# A minibinder for a Uma2 family endonuclease

An arginine on one of the target's helices marked one end of the binding site, offering both a positive charge and a long flank for a binder to lean on. The target was a Uma2 family endonuclease from unclassified Bacteroidota, possibly just one domain of it, and the binder was a helical protein of 66 residues. All complex structures here were computed, as were the effects on binding, and nothing was measured.

Target sequence: MPVTQAASDYEKERGKPMPSWNHGKIQANLIGALLQHRDQYDVISELSLELEDLRATPDICLYPKRPMDLTRDTLRVEEPPHLAVEIVSSTQRTQDLVDKIRNLINAGTGSCWLVQPATRSITVYGADMQPRTFSEGVIRDEALEGVEVSVAEVFGEA

Starting binder: DEDEDEQDRLELEFLLNQLEVLVRRFVRNLGGDTEEAFQIFFQIFGLLAEIVDVLERMYERFRARQ

Here is the predicted structure of the unmutated complex.
């Protein structure tokens, strides 16, 4: 089927499944929540990273705020983000997800969030690689000073 | 090797962390929404299957070193 072929091509290029309606809606909700902190962080969607031996395109990245320069553009960013967010689907293997998080953290990413629509949860990884999973309440991540994200708002339940 | 062992441990930690969260939610839903309780139950079953798969890999690797 054409959808199956297109999904396979997308997965090869980006290393993750084709986004769905739920993926896109959750991504928009989380971006909206993170934009409350735009005085401190740039919120960037679908940014391509080239971190030494790692290429990745997280769904959302946070970097310290800096002035935008529309006369210069960077296609592949070599600085690790302070936050990398991955919104996952049930078709992705746990082994591949954990490996990706491990690689992002080892490359200098401050924190990684794994957003799981199927279980309505968010798992936070920092430098110690210890998972902290939130299915309710407010996420406060040590790597992101002052940032608070409501789990209910991300999953459209607020 | 040691990298594979670490990867298995990280994967197991993730799955156990997920399992704890889902079990707590399941218990909270026992007196409430029946459809949600069934959904959580099946998700727990899936996690258990993944945990078993990881444990089998770890055991086979341990055995191969004997």
């Amino acid at each position: 089927m054409p959808v199956t072929q297109a999904a396979s091509d997308y997965e090869k290029e980006r290393g993750k499944p084709m986004p769905s309606w739920n993926h896109g809606k959750i991504q928009a909700n989380l971006i909206g929540a993170l934009l409350q902190h735009r005085d401190q962080y740039d919120v960037i969607s679908e940014l391509s990273l080239e971190l030494e031996d790692l290429r990745a395109t997280p769904d959302i990245c946070l970097y310290p705020k800096r002035p935008m320069d529309l006369t210069r553009d960077t296609l592949r960013v070599e600085e690790p983000p302070h936050l990398a967010v991955e919104i996952v689907s049930s078709t992705q293997r746990t082994q591949d997800l954990v490996d990706k998080i491990r690689n992002l953290i080892n490359a200098g990413t401050g924190s990684c969030w794994l957003v799981q629509p199927a279980t309505r949860s968010i798992t936070v990884y920092g430098a110690d690689m210890q998972p902290r999973t939130f299915s309710e309440g407010v996420i406060r991540d040590e790597a992101l000073e002052g940032v608070e994200v409501s789990v209910a708002e991300v999953f459209g339940e607020a | 090797d040691e990298d594979e062992d670490e990867q298995d441990r990280l994967e197991l930690e993730f799955l156990l962390n997920q399992l704890e969260v889902l079990v707590r939610r399941f218990v909270r839903n026992l007196g409430g929404d029946t459809e949600e309780a069934f959904q959580i139950f099946f998700q727990i079953f899936g996690l258990l299957a993944e945990i078993v798969d990881v444990l089998e890999r770890m055991y086979e690797r341990f055995r191969a070193r004997q």

That arginine was the target's R102. From there the site ran past T94 and Q95, across strands bearing L114, Q116 and T123, and out to R120 and E136. Binder helix 1 lay along it, with a few contacts added by helix 2. Each design applied its swaps to the template, meaning the best design so far, and was compared with it. Residues numbered above 66 belong to the target.

1. The first design combined E13Q and F14S in helix 1. Binder E13 had hydrogen-bonded to target Q130 and rested on P131, while F14 covered T94, V98, L114, T123 and Y125. The design was a far poorer predicted binder and was dropped. Q13 kept only P131, and S14 only a hydrogen bond to Y125. Leaving a largely nonpolar patch uncovered was the likely cost, though the swaps were not separated.

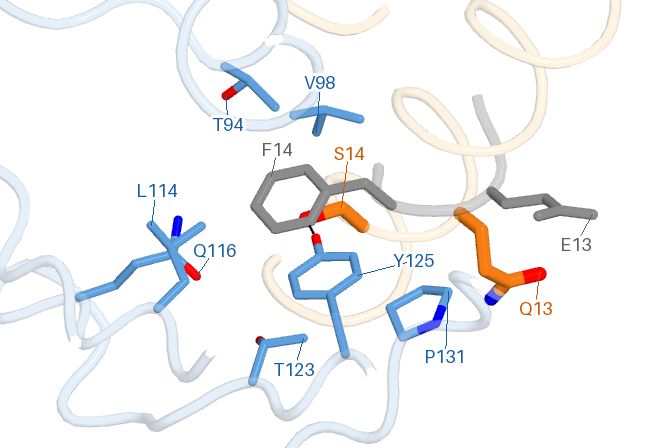
F14S and E13Q near target V98, L114, Y125 and P131, with old side chains in gray, new ones in orange and target residues in blue. These views use one predicted model apiece and draw its polar contacts as dashes; a bond that most other predictions lack is treated as absent in the text.

2. F14L was paired with N17Q. The F14 ring had lain on the patch around target L114, and N17 had touched P131 and hydrogen-bonded to its backbone and to T133. This pair came out ahead in the prediction and became the template. L14 stayed against L114 and T123, while Q17 added close contact with T133 and a bond to its backbone. Leucine probably preserved enough nonpolar cover while the longer amide reached the strand more easily, but neither swap could be credited alone.

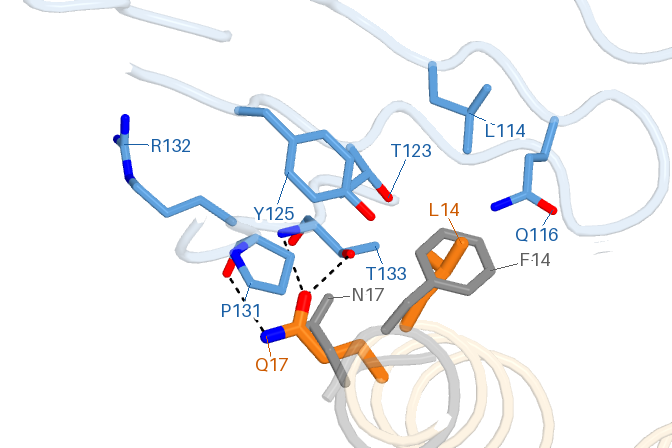
F14L and N17Q with target L114, T123, P131 and T133.

3. L15I altered a binder residue whose only partner was target T94. Predicted binding was about the same, so the template stood. I15 also touched T94, and a distant salt bridge from binder E36 to target R120 disappeared without evident cost. This small contact seemed to accept either branched shape.

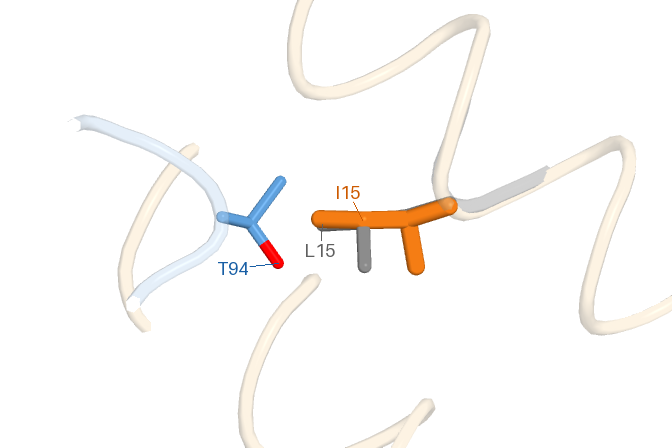
L15I beside target T94.

4. L22D and R25Y were made together, further along helix 1. L22 had leaned on target T119, and R25 had hydrogen-bonded to the T119 backbone while lying against R120, despite their like charges. The swaps were predicted to diminish binding sharply and were discarded. D22 scarcely reached T119, and Y25 touched and hydrogen-bonded to R120 but lacked the backbone bond. Replacing a nonpolar contact with a short, charged side chain may have outweighed any relief of repulsion.

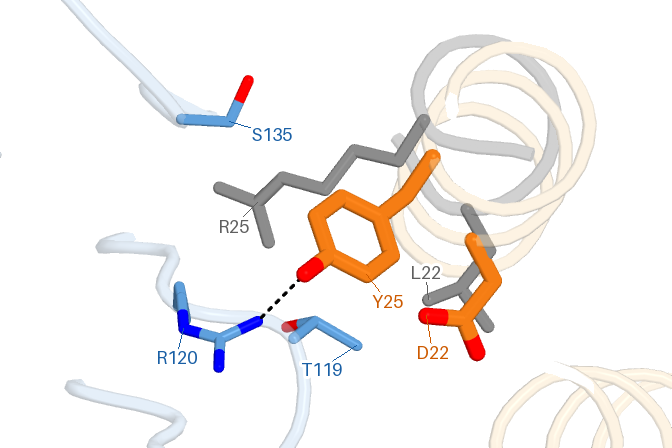
R25Y and L22D near target T119, R120 and S135.

5. Q7L changed a residue facing the target's helix, where Q7 had touched V98 and D99 and hydrogen-bonded to R102 and the Q95 backbone. The result was a better predicted binder and the new template. L7 nestled against Q95, D99 and R102. Around it, binder E6 gained a salt bridge to R102, and D8 and E11 gained hydrogen bonds to Q95. Leucine probably suited the carbon-rich stems of these polar side chains, leaving their tips to its acidic neighbours.

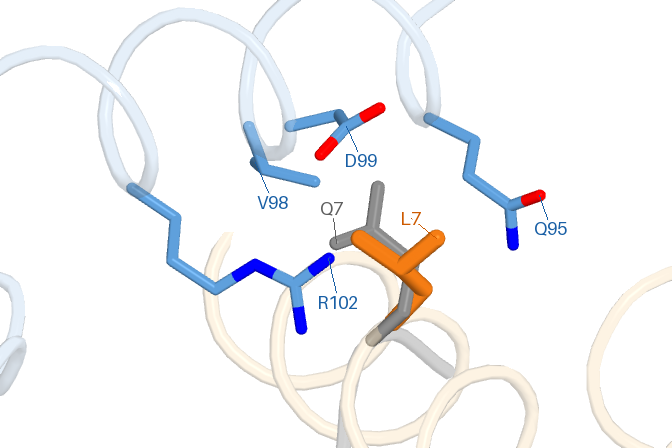
Q7L among target Q95, V98, D99 and R102.

6. R28K exchanged one basic residue for another at the binder's salt bridge to target E136. The prediction was essentially level, and R28 was retained. K28 formed the same bridge, suggesting that either positive side chain could serve at this edge of the site.

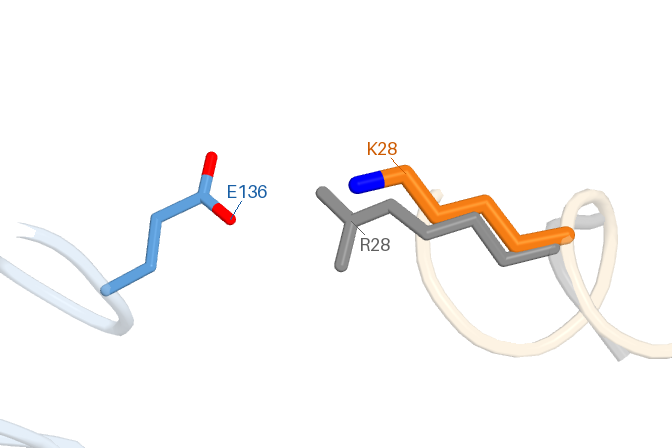
R28K opposite target E136.

7. V21S was combined with R25L. V21 had rested on target S135, and R25 had lain along R120 with a bond to the T119 backbone. This design came out behind in the prediction and was set aside. S21 merely brushed its surroundings, and L25 kept the R120 contact but had no side-chain hydrogen bond to offer. Binder Q18 also lost its bonds to T119 and S121. Looser contact along this stretch was a plausible cause, and either swap could have contributed.

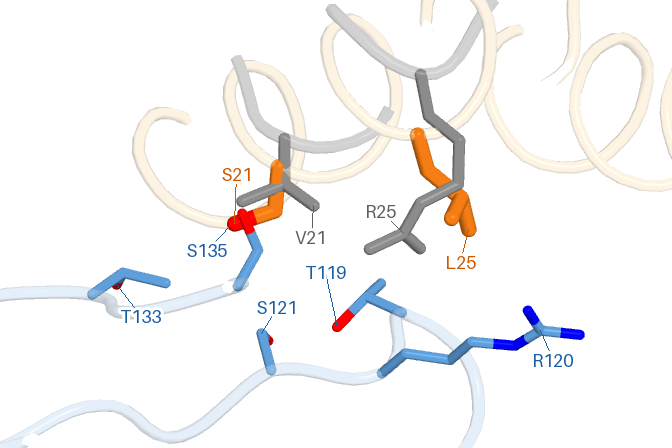
R25L and V21S with target T119, R120, S121, T133 and S135.

8. L14F restored the original ring where the template's leucine touched target V98, L114 and T123. It was expected neither to help nor to hurt, and L14 stayed. F14 additionally reached T94, while binder Q18 lost its bond to Q116. The patch appeared to accept either large nonpolar residue, which hinted that N17Q had supplied the gain in design 2.

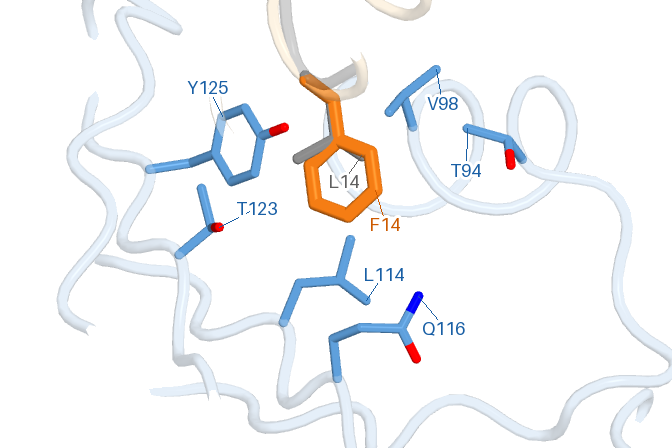
L14F over target T94, V98, L114, T123 and Y125.

9. E13D came with Q18R. E13 had been touching target P131, and Q18 had sat against Q116 and T119, hydrogen-bonding to both and to S121. The design fell far behind in the prediction and was not kept. D13 still met P131, whereas R18 bonded to T94 and Q116 and gave up the bonds to T119 and S121. The salt bridge from binder R28 to E136 also vanished. Arginine was probably too long for a polar niche that glutamine fitted.

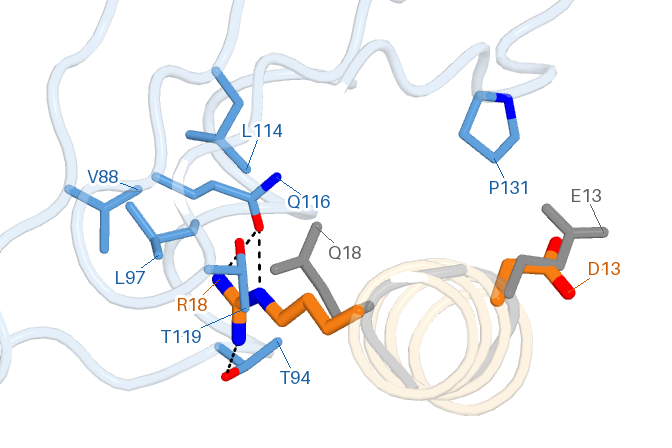
Q18R and E13D with target T94, L114, Q116, T119 and P131.

10. Q18G was joined by R57F in helix 2. Q18 had bonded to target Q116, T119 and S121, while R57 only grazed Q95. The pair was expected to hurt binding, and the template was unchanged. G18 hardly met T119, and F57 had no lasting contact with the target. Losing the glutamine's bonds seemed the likelier cause, and glycine also tends to destabilize a helix, but an effect of R57F could not be excluded.

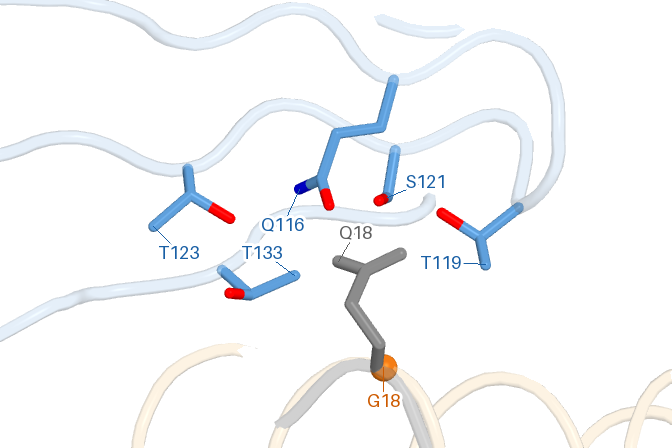
Q18G near target Q116, T119, S121, T123 and T133.

11. E11Q and V21G were tried together. E11 had lain against target T94 and Q95 with a hydrogen bond to Q95, and V21 against S135. A much poorer predicted binder resulted, and it was dropped. Q11 bonded to T94 instead, G21 made only a glancing contact with T119, and binder L7 and D8 both lost hold of Q95. Weaker contact with Q95 and a glycine in mid-helix may both have mattered.

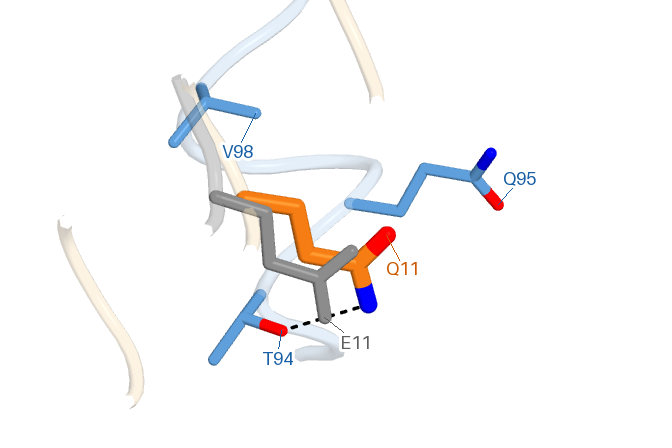
E11Q beside target T94, Q95 and V98.

12. E11K and Q18R placed positive charges in helix 1, where E11 had engaged target T94 and Q95, and Q18 had engaged Q116, T119 and S121. They were predicted to diminish binding greatly, and neither was carried forward. The binder settled into a different pose, with K11 against T94, Q95 and V98, and R18 bonded to T94 and the backbone of S89 and Q92. As in design 9, arginine seemed ill suited to the glutamine's niche, though the shift made it hard to apportion blame.

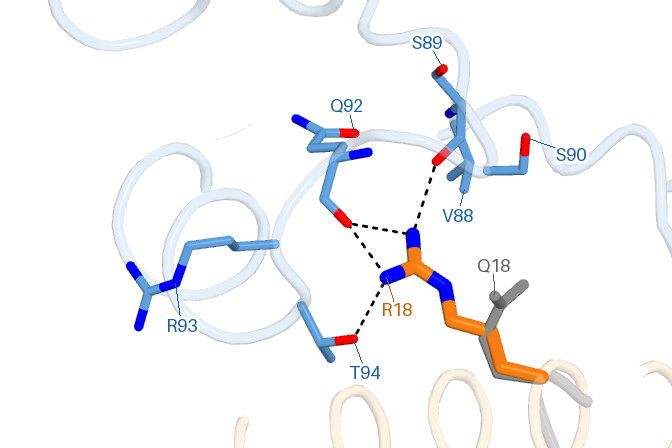
Q18R with target S89, Q92, R93 and T94, the old binder laid onto the new pose.

13. E11K was next paired with Q17K. E11 had bonded to target Q95, and Q17 had rested on P131 and T133, bonding to both backbones and to T133 itself. The prediction put this design well behind, so the template remained. K11 formed a salt bridge to D99, but binder E6 lost R102, and K17 retained only P131. The new bridge apparently could not offset weaker contact with both the target's helix and its strand.

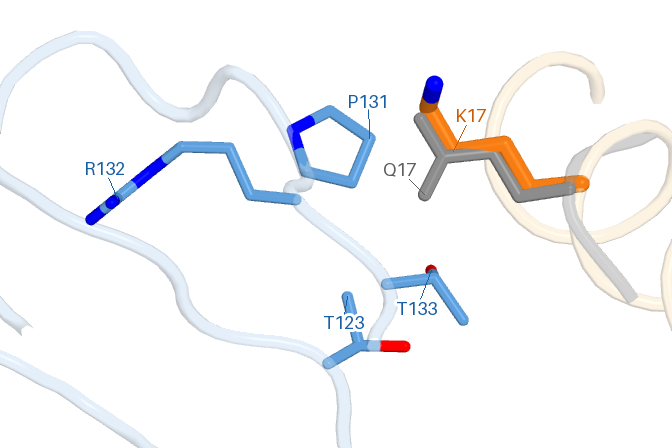
Q17K near target T123, P131, R132 and T133.

14. E6P accompanied R25Y. E6 had lain against target R102 in a salt bridge, and R25 had contacted R120 and the T119 backbone. The design was a poorer predicted binder and was passed over. P6 was only faintly in contact with R102, and binder D3 lost its bridge there too. Y25 touched T119 and R120 and bonded to their backbones. Lost charge pairing and a proline within the helix offered the readiest explanation, although the tyrosine was never tested alone.

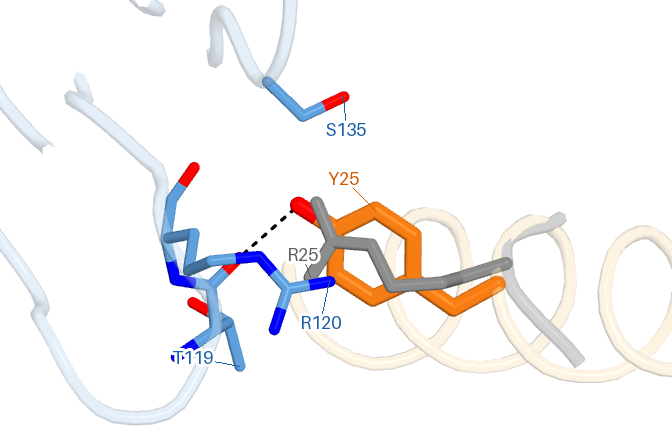
R25Y with target T119, R120 and S135.

15. Q17M replaced the binder amide that hydrogen-bonded to target P131 and T133. Predicted binding hardly moved, and Q17 was kept. M17 made none of those bonds but lay along P131, R132 and T133. Nonpolar contact seemed able to stand in for them, so reaching along the strand with an uncharged side chain may have mattered more than the bonds themselves.

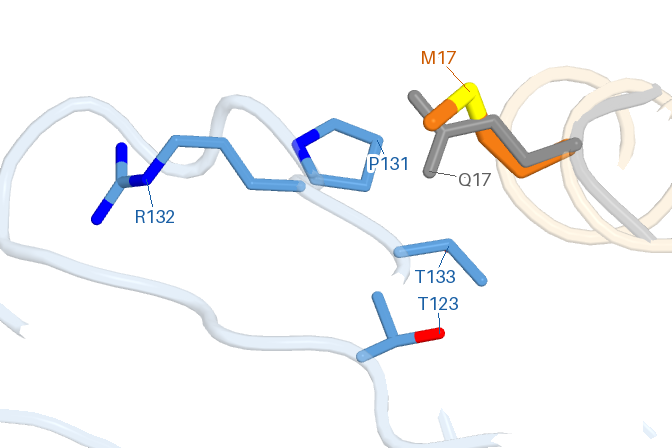
Q17M alongside target T123, P131, R132 and T133.

16. E13D was made alone, shortening the binder acid that rested on target P131. It came out about even in the prediction, leaving the template in place. D13 kept that contact, although Q17 lost its bond to the P131 backbone. This tolerance pointed to Q18R as the main source of the large drop in design 9.

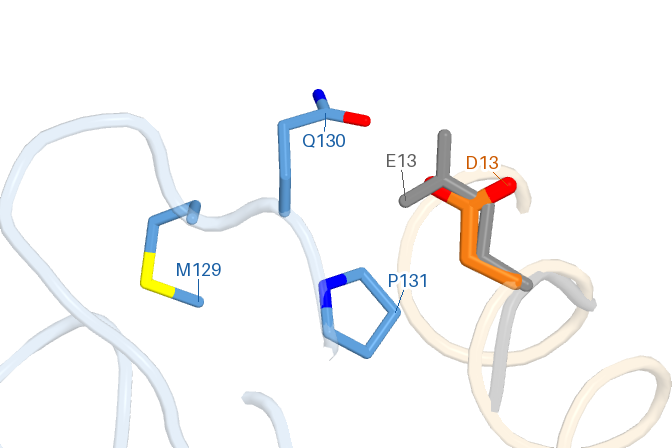
E13D near target M129, Q130 and P131.

The best design overall was design 5, which carried Q7L, F14L and N17Q and was a far better predicted binder than the start.

Final binder: DEDEDELDRLELELLLQQLEVLVRRFVRNLGGDTEEAFQIFFQIFGLLAEIVDVLERMYERFRARQ

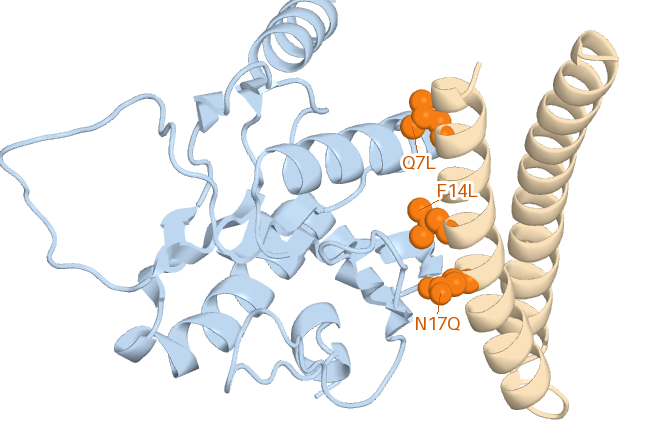
The whole final complex, with the target in pale blue, the binder in pale orange and the side chains that differ from the start as orange spheres.

The predictions favored a binder whose first helix carried the interface with a mix of nonpolar and polar side chains. They favored leucine at binder position 7, against target Q95, D99 and R102, and either leucine or phenylalanine at 14, over V98, L114 and T123. Position 17 did best with a long, uncharged residue, glutamine or methionine, along P131 and T133. Position 18 was best left as glutamine, bonding to Q116, T119 and S121, and arginine there was the clearest thing to avoid.

On weaker evidence from paired swaps, the predictions also favored keeping binder E6 beside target R102, E11 beside Q95, and V21, L22 and R25 near S135, T119 and R120. Designs with serine at 14, lysine at 11 or 17, aspartate at 22, or glycine or proline in helix 1 all fell behind. Conservative swaps at 13, 15 and 28 made little predicted difference.